# Reshaping an antibody against a bacterial GTP pyrophosphokinase

The antibody Fv studied here covered a loop near the N-terminus of a bacterial GTP pyrophosphokinase, together with charged side chains on nearby helices. All structures and effects on binding came from computation rather than experiment.

Target sequence: MSNLERAIILATRAHAGQIDRSGQPYILHPLRVMLKMSSEEARIVAVLHDVLEDTDVTAHDLAAEGFSEEIVEAVQAMSRQEDEDYEDFVLRAKQNSLARTVKMADIEDNMDPSRNVEPSEKDMERLSKYGKALDELMTETENAR

Starting design: VH: QVQLVQSGAEVKKPGSSVKVSCKASGGSLSKQPISWVRQAPGQGLEWMGWILIQNGFTNYAQKFQGRVIITADESSNTAYMELNSLKSEDTAVYYCAKNDLEYDEEKGLSYPGPLSIWGQGTMVTVSS VL: DIVLTQTPLSLPVSLGDQASISCRSSQSLGERQAEYSFHWYLQKPGQSPKLLIYKVSERYSGVPDRFSGSGSGTDFTLKISRVEAEDLGVYFCSQTSPSNDITFGAGTKLELK

Here is the predicted structure of the unmutated complex.
Amino acid sequence: MSNLERAIILATRAHAGQIDRSGQPYILHPLRVMLKMSSEEARIVAVLHDVLEDTDVTAHDLAAEGFSEEIVEAVQAMSRQEDEDYEDFVLRAKQNSLARTVKMADIEDNMDPSRNVEPSEKDMERLSKYGKALDELMTETENAR
Amino acid sequence: QVQLVQSGAEVKKPGSSVKVSCKASGGSLSKQPISWVRQAPGQGLEWMGWILIQNGFTNYAQKFQGRVIITADESSNTAYMELNSLKSEDTAVYYCAKNDLEYDEEKGLSYPGPLSIWGQGTMVTVSS
Amino acid sequence: DIVLTQTPLSLPVSLGDQASISCRSSQSLGERQAEYSFHWYLQKPGQSPKLLIYKVSERYSGVPDRFSGSGSGTDFTLKISRVEAEDLGVYFCSQTSPSNDITFGAGTKLELK
């Protein structure tokens, strides 16, 4: 069974060379999200949450590394599917308890004003979209039993 | 409007090192990557790496990892490329070029776009 | 590692001919990656390379409309509708990978017959 240290190594290698909108190494974003989590499982999902979407890492690669089905499924729930509407993506992530927790922290990191000193009109639209997504994630799920 | 001016031609012996400078004028480079690209005589273009001047973040081509060091001095608006352990096959023209940084809103990623502005090139000859 | 294969490597033409240069990627670049990551350069004799087409199909400032780019997935094409003397030189395609590594095709030399 893999662990948090191996997840950090994998994510750091997978994101090598990638840059965020501010010109910082992209790996810093998953690391910040990871540090907001309180359990090892949530930290693992957080540090891996973009590897399927943004890198050549596959779900098979995660399983081969020894991450549990629960972790792999949560990382998949964090990964937007091709042609998936953002609102549908948020609702899908909400249905996975680990992904829901990680997604809220992910959105909070993306909204951090210290990374965007003078927001444009597009920045304000993006922040509005994130605010709506955060509200949805905080709302209780109406599940059938 | 930004211009990139490189240091002059160099003749080097095998086993030595070379350091080429690339100074920008007419604008700041701090928000944009600077790439280094070489071209051996009669050959194509070979990307070596890039640097973000503002924070020193670098990305190197695998072929050059361990031999190339790309640095920058933000105060002088200058990037540098040092190539160590020179061999005759390192004889080439070395270019610096400015990438335009692009941003993908959905992935939250920036990446180097096209090489829009090129320096004049620096010929490095490695011979006994 | 993504490899770009250009064909032909040499393209002899007469002035006024239409010319077409192919660049094939070893992996699909996907629509979004190609939009941001695929470009064409022209290197005239004795000069530095210059940006010609960016984001698959966008002409850089000052590039005549006789140049057009197209493609997606693995197959990309640069076309010149009527070759002029100033168009002679070596054309290179390039891409940027998801890890932000840059690679170039080997080049296509456009030259007079």
């Amino acid at each position: 069974m893999s662990n948090l240290e191996r997840a950090i190594i994998l994510a750091t290698r997978a994101h090598a060379g990638q840059i965020d909108r501010s010109g910082q190494p992209y790996i810093l974003h998953p690391l910040r999200v990871m540090l907001k989590m309180s359990s090892e499982e949530a930290r693992i999902v957080a540090v891996l949450h973009d590897v399927l979407e943004d890198t050549d890492v596959t779900a098979h690669d995660l399983a081969a590394e020894g991450f549990s089905e629960e972790i792999v499924e949560a990382v998949q729930a964090m990964s937007r599917q091709e042609d998936e509407d953002y609102e549908d993506f948020v609702l899908r992530a909400k249905q996975n308890s680990l992904a829901r927790t990680v997604k809220m922290a992910d959105i909070e990191d993306n909204m951090d004003p210290s990374r965007n000193v003078e927001p444009s009109e597009k920045d304000m639209e993006r922040l509005s979209k994130y605010g709506k997504a955060l509200d949805e994630l905080m709302t209780e799920t109406e599940n059938a039993r | 409007q930004v211009q990139l001016v490189q240091s002059g031609a160099e003749v080097k012996k095998p086993g030595s090192s070379v350091k080429v400078s690339c100074k920008a004028s007419g604008g700041s480079l701090s928000k944009q990557p600077i790439s280094w690209v070489r071209q051996a005589p009669g050959q194509g273009l070979e990307w070596m790496g890039w640097i973000l001047i503002q924070n020193g973040f670098t990305n190197y081509a695998q072929k050059f990892q361990g031999r190339v060091i790309i640095t920058a001095d933000e105060s002088s608006n200058t990037a540098y490329m040092e190539l160590n352990s020179l061999k005759s096959e390192d004889t080439a023209v070395y270019y610096c070029a400015k990438n335009d940084l692009e941003y993908d809103e959905e992935k939250g990623l920036s990446y180097p776009g096209p090489l829009s502005i090129w320096g004049q090139g620096t010929m490095v000859t490695v011979s006994s | 590692d993504i490899v770009l294969t250009q064909t032909p490597l040499s393209l002899p033409v007469s002035l006024g001919d239409q010319a077409s240069i192919s660049c094939r990627s070893s992996q699909s670049l996907g629509e979004r990656q190609a939009e941001y990551s695929f470009h064409w350069y022209l290197q005239k004799p004795g000069q530095s390379p210059k940006l010609l087409i960016y984001k698959v199909s966008e002409r850089y400032s000052g590039v005549p409309d006789r140049f057009s780019g197209s493609g997606s997935g693995t197959d990309f094409t640069l076309k010149i509708s009527r070759v002029e003397a100033e168009d002679l030189g070596v054309y290179f395609c390039s891409q940027t990978s998801p890890s932000n590594d840059i690679t170039f095709g080997a080049g296509t030399k456009l030259e007079l017959k």

HC and LC denote the heavy and light chains, numbered sequentially rather than by an antibody convention. Initially, CDR-H2, CDR-H3 and CDR-L3 gathered around the target loop from G17 to P25, while CDR-H3 also formed salt bridges with target R80 and R126. Each mutant was compared with the reference, the best design up to that point.

## 1. HC N55H and HC S110W

HC N55H with HC S110W appeared highly detrimental to predicted binding. In CDR-H2, N55 had hydrogen-bonded to the backbone of target G23; in CDR-H3, S110 had bonded to the backbone of target I19 and D20. Larger rings may have crowded this close fit, but the mutant could not be placed reliably.

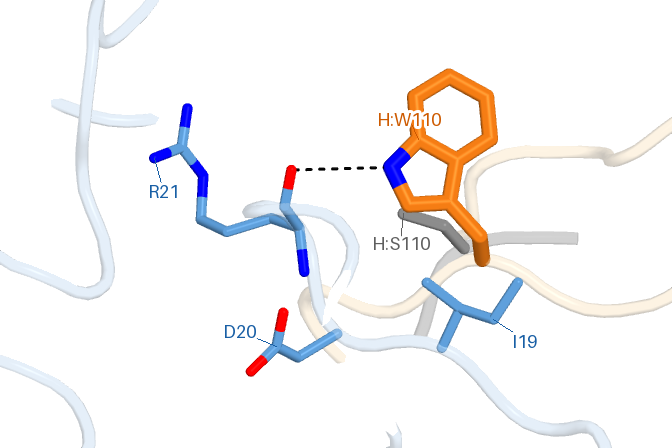
HC S110W is shown near target I19, D20 and R21, with the old side chain gray, the new one orange and target residues blue. Only one of the repeated predictions is pictured each time, with dashes for its possible hydrogen bonds; the text counts only contacts that most of the models share.

## 2. HC L109I and LC N100Y

The computed verdict on HC L109I with LC N100Y was sharply reduced binding. Both kept their partners: target Q18, Y26 and D54 for the isoleucine in CDR-H3, and target G17 for the tyrosine in CDR-L3. However, the antibody shifted. Despite a new salt bridge from HC K107 to target D54, CDR-H2 lost contacts with target I19 and G23, which may explain the decline.

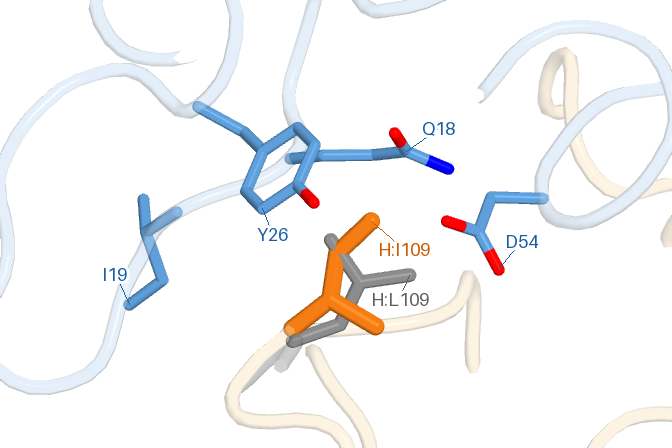
HC L109I is shown with target Q18, I19, Y26 and D54.

## 3. HC N55L and HC E105T

HC N55L with HC E105T yielded a binder predicted to grip far less firmly than the reference. No dependable pose emerged. Leucine could not supply asparagine's side-chain hydrogen bond to target G23, and threonine lacked the charge for E105's salt bridge from CDR-H3 to target R126. Either loss could have mattered.

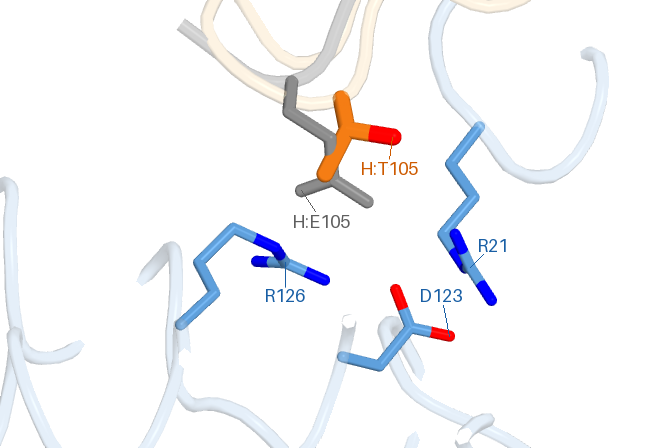
HC E105T is shown with target R21, D123 and R126.

## 4. HC F57Y and LC S99L

The mutant carrying HC F57Y and LC S99L greatly underperformed the reference in modelled binding. F57 in CDR-H2 had rested against target G17, I19 and P25, while S99 in CDR-L3 had grazed target A16 and G17. An added hydroxyl or a bulkier hydrophobic group may have fitted poorly, but the pose was too uncertain to tell.

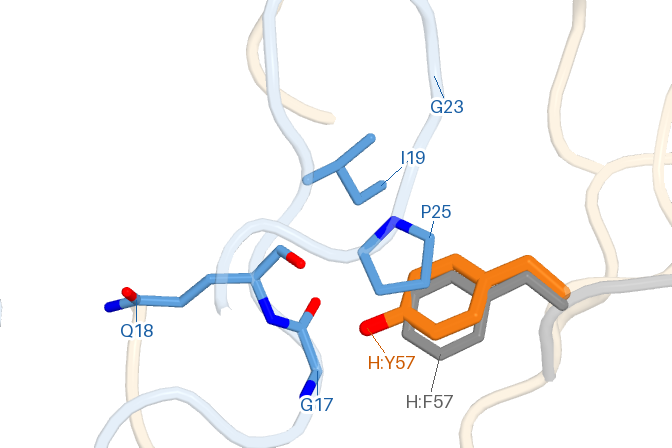
HC F57Y, laid onto the earlier design's pose, is shown with target G17, I19, G23 and P25.

## 5. HC W50Q and HC G108E

With HC W50Q and HC G108E in place, the binder was expected to hold much more loosely, and its position was unresolved. W50 in CDR-H2 had covered target I19, whereas G108 in CDR-H3 had only brushed the loop. The pair removed a broad aromatic surface and put a charged side chain at a flexible position.

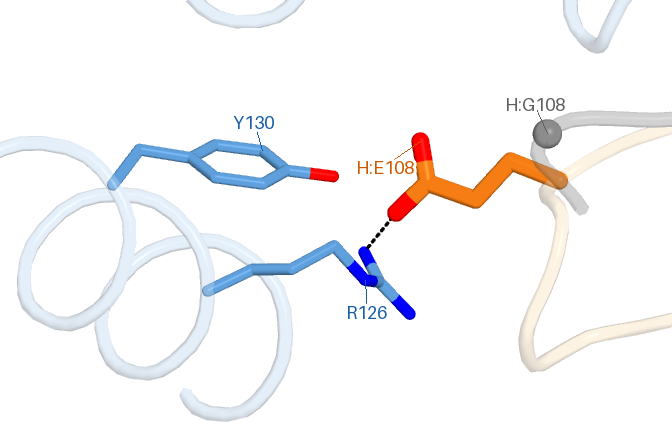
HC G108E is shown with target R126 and Y130.

## 6. HC E105Y and HC G108E

HC E105Y with HC G108E appeared beneficial to predicted binding, and this mutant became the reference. E105 had paired with target R126 but sat close to the like-charged target D123. Tyrosine removed that conflict and lay against target R21, K122 and R126. E108 formed salt bridges with both arginines, hydrogen-bonded to target Y130 and touched target N110.

In effect, the negative charge moved to a seemingly better site. Because G108E was accommodated here, W50Q became the likelier cause of the preceding decline.

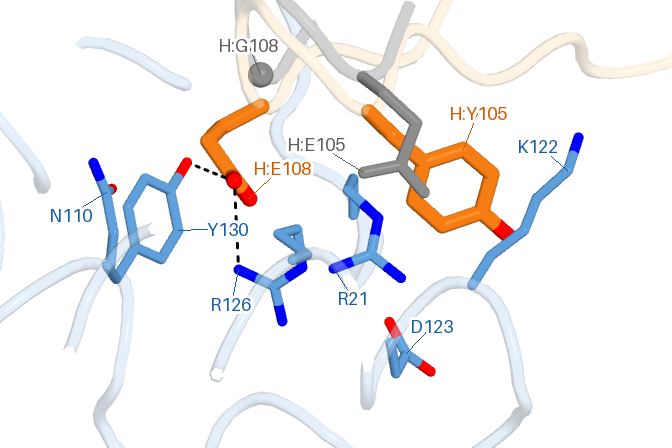
HC G108E and HC E105Y are shown with target R21, N110, K122, D123, R126 and Y130.

## 7. HC L109A and HC S110E

For HC L109A with HC S110E, the prediction was much weaker binding, with no trustworthy pose. Alanine removed most of the side chain that had met target Q18, Y26 and D54. Glutamate put a negative charge where serine had bonded to the backbone of target D20, itself acidic. Lost packing and repulsion were both plausible causes.

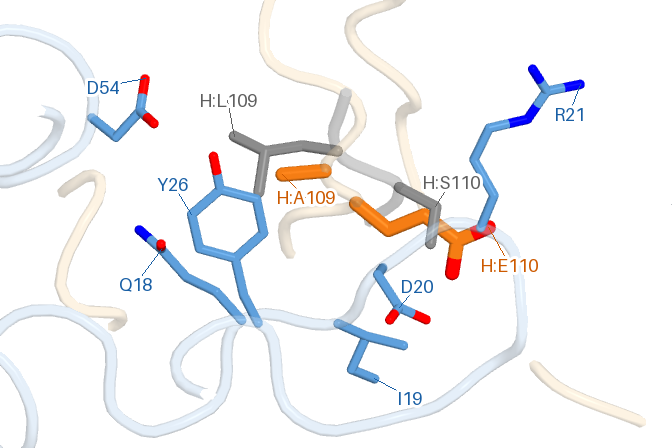
HC L109A and HC S110E are shown with target Q18, I19, D20, R21, Y26 and D54.

## 8. HC Y103F and LC P98L

HC Y103F with LC P98L gave a firmer modelled grip, and both were carried into the new reference. In CDR-H3, phenylalanine kept tyrosine's contact with target R21 and added target R126; aromatic faces often lie favorably against arginine. In CDR-L3, leucine preserved proline's backbone hydrogen bond to target Q18 and reached target T55. Smaller contacts nearby came and went, and neither mutation could be credited alone.

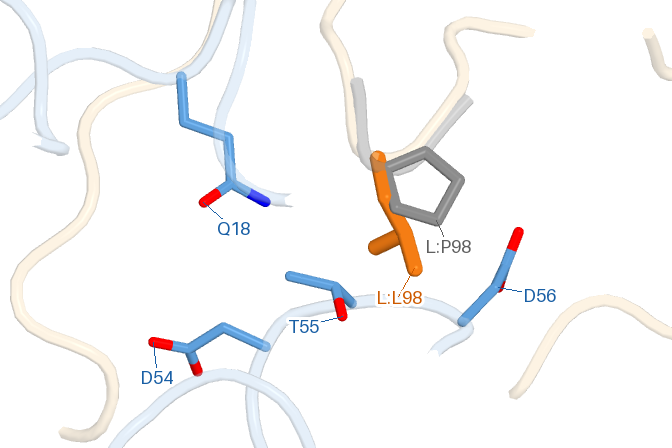
LC P98L is shown with target Q18, D54, T55 and D56.

## 9. HC S110N and LC N100G

The HC S110N and LC N100G mutant fell short of the reference in predicted binding. Asparagine reproduced serine's contacts with target I19 and D20. Glycine, however, gave up the hydrogen bond to target G17, and LC L98 lost hold of target Q18 and T55. Although CDR-H2 gained some packing, the pattern suggested that CDR-L3 had loosened.

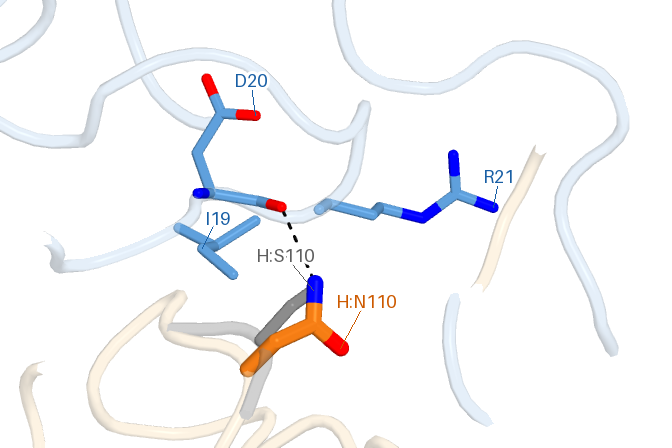
HC S110N is shown with target I19, D20 and R21.

## 10. HC L52D and HC S110L

After HC L52D and HC S110L, the binder was predicted to attach far more loosely. Aspartate in CDR-H2 abandoned leucine's packing against target G23. L110 kept the main-chain bond to target I19 and touched target D20 and R21, but lost the hydrogen bond to D20. HC F57 and HC L101 also left target I19, and HC Q54 released target S22. New contacts elsewhere apparently did not compensate.

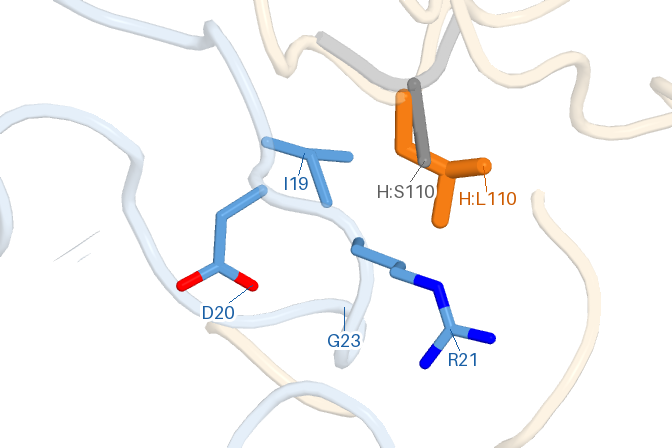
HC S110L is shown with target I19, D20, R21 and G23.

## 11. HC K107S and HC L109G

HC K107S with HC L109G appeared unfavorable for computed binding. Lysine in CDR-H3 had only skimmed the target, and its replacement gained a backbone hydrogen bond to target Y26. Glycine, though, surrendered leucine's packing against target Q18, Y26 and D54. Leaving that space empty probably cost more than the new bond returned.

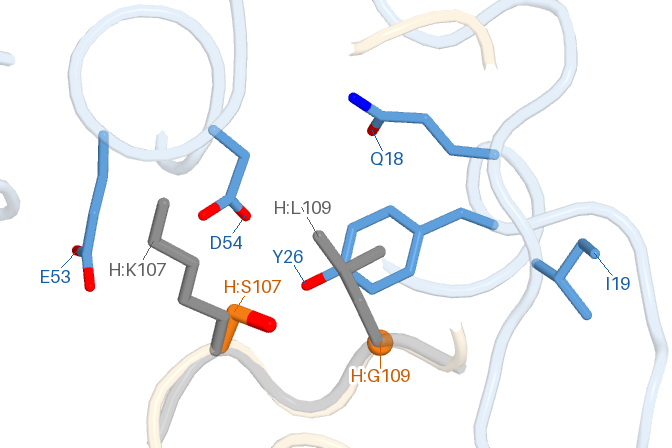
HC L109G and HC K107S are shown with target Q18, I19, Y26, E53 and D54.

## 12. HC Y105Q and HC E108Q

The modelled verdict on HC Y105Q with HC E108Q was reduced binding. Q105 still touched target K122 but traded aromatic packing on target D123 and R126 for hydrogen bonds. Q108 bonded to target R126 yet lost the salt bridge and the contacts with target N110 and Y130. Neutral hydrogen bonds seemed a poor substitute for ring and charge together.

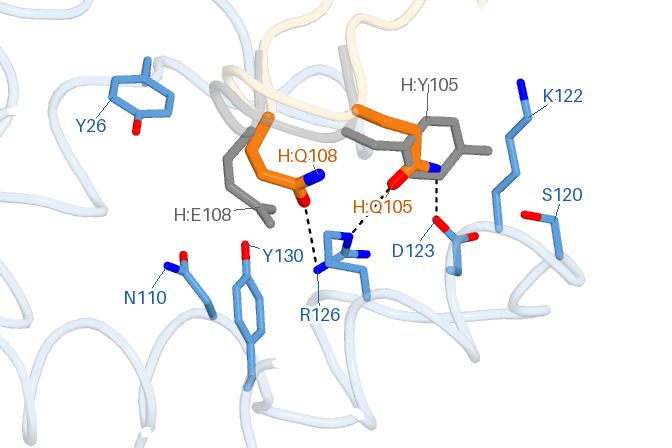
HC E108Q and HC Y105Q are shown with target N110, K122, D123, R126 and Y130.

## 13. HC E108Q and LC S99E

HC E108Q with LC S99E produced a far weaker predicted grip. Q108 again lost the salt bridge to target R126 and the bond to target Y130, though it gained a main-chain bond to target R21. LC E99, replacing a lightly engaged serine, approached the like-charged target D56. That repulsion may explain why this mutant fell further than the previous one.

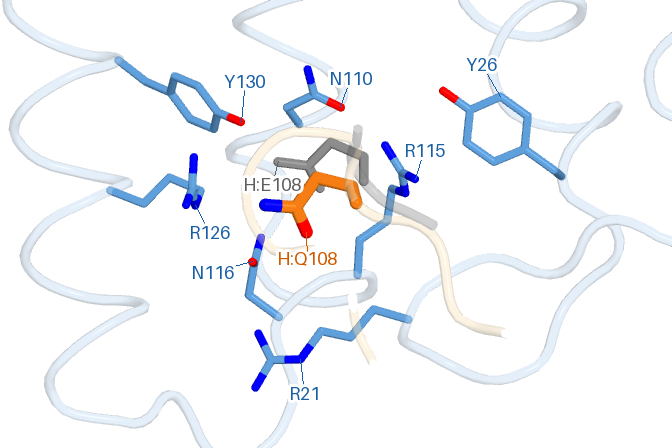
HC E108Q is shown with target R21, Y26, N110, R126 and Y130.

## 14. HC L52R and HC E108Y

Modelled binding for HC L52R with HC E108Y trailed the reference by a wide margin. Arginine introduced a long, charged side chain where leucine had met target G23, and tyrosine removed the charge that had paired with target R126. Without a credible pose, their effects could not be separated.

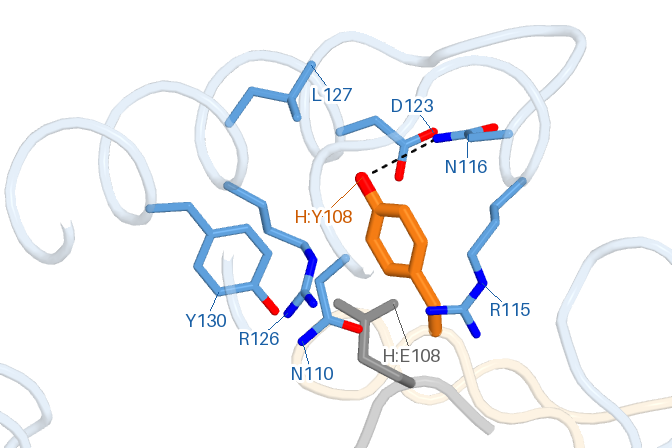
HC E108Y is shown with target N110, D123, R126 and Y130.

## 15. HC L101F and HC E108W

Once HC L101F and HC E108W were introduced, the expected binding was much looser. Phenylalanine in CDR-H3 kept leucine's contact with target I19. Tryptophan still bonded to target Y130 but lost target N110 and R126. HC E106 picked up a salt bridge to target R126, evidently without rescuing the mutant, which again suggested that the charge was best placed at HC 108.

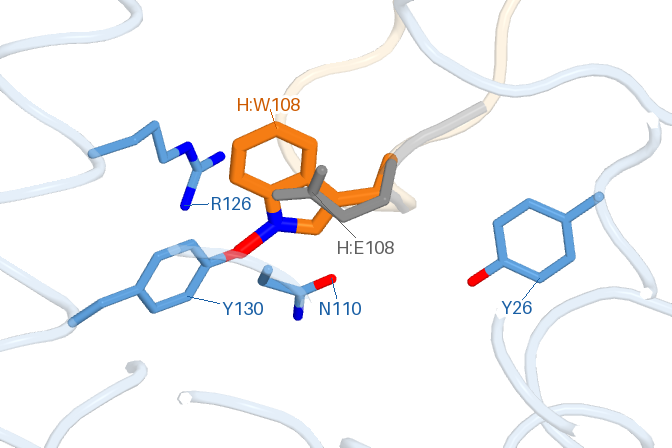
HC E108W is shown with target Y26, N110, R126 and Y130.

## 16. HC L109Q and LC S99N

HC L109Q with LC S99N appeared to strengthen predicted binding, and both were kept. Glutamine retained leucine's packing on target Q18 and Y26 while adding hydrogen bonds to target Q18 and D54. Asparagine turned serine's glancing contact into hydrogen bonds with the backbone of target A14 and A16. Both amides seemed to suit their polar surroundings, though their separate contributions remained unknown.

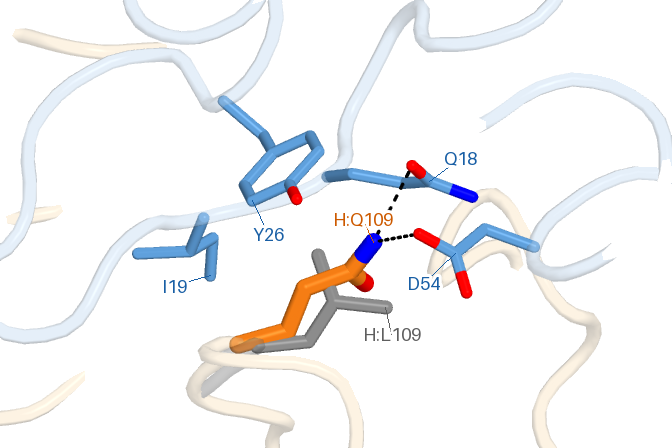
HC L109Q is shown with target Q18, I19, Y26 and D54.

## What this target wants from a binder

The best design combined HC Y103F, E105Y, G108E and L109Q with LC P98L and S99N. It had a confidently modelled interface and was predicted to bind far better than the start.

Final design: VH: QVQLVQSGAEVKKPGSSVKVSCKASGGSLSKQPISWVRQAPGQGLEWMGWILIQNGFTNYAQKFQGRVIITADESSNTAYMELNSLKSEDTAVYYCAKNDLEFDYEKEQSYPGPLSIWGQGTMVTVSS VL: DIVLTQTPLSLPVSLGDQASISCRSSQSLGERQAEYSFHWYLQKPGQSPKLLIYKVSERYSGVPDRFSGSGSGTDFTLKISRVEAEDLGVYFCSQTSLNNDITFGAGTKLELK

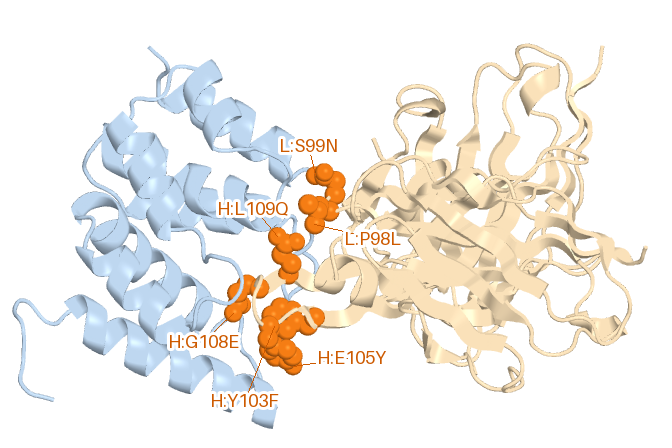
The whole final complex is shown with the target pale blue, the binder pale orange and side chains that differ from the start as orange spheres.

Since mutations came in pairs, preferences at single positions remained inferences. Along the target loop, the predictions favored hydrophobic cover from HC W50, L52 and F57. They also favored small polar side chains bonding to the target backbone: HC N55 to G23, HC S110 to D20, LC N99 to A14 and A16, and LC N100 to G17.

Around target R126, they favored aromatic rings at HC 103 and 105 and glutamate at HC 108, which also reached target Y130. Glutamine at HC 109 offered both packing and hydrogen bonds between target Q18, Y26 and D54, while leucine at LC 98 extended to target T55.

The predictions argued against acidic side chains near target D20, D56 or D123, charge at HC 52, bulk at HC 110, very small residues at HC 109 or LC 100, and giving up the glutamate at HC 108.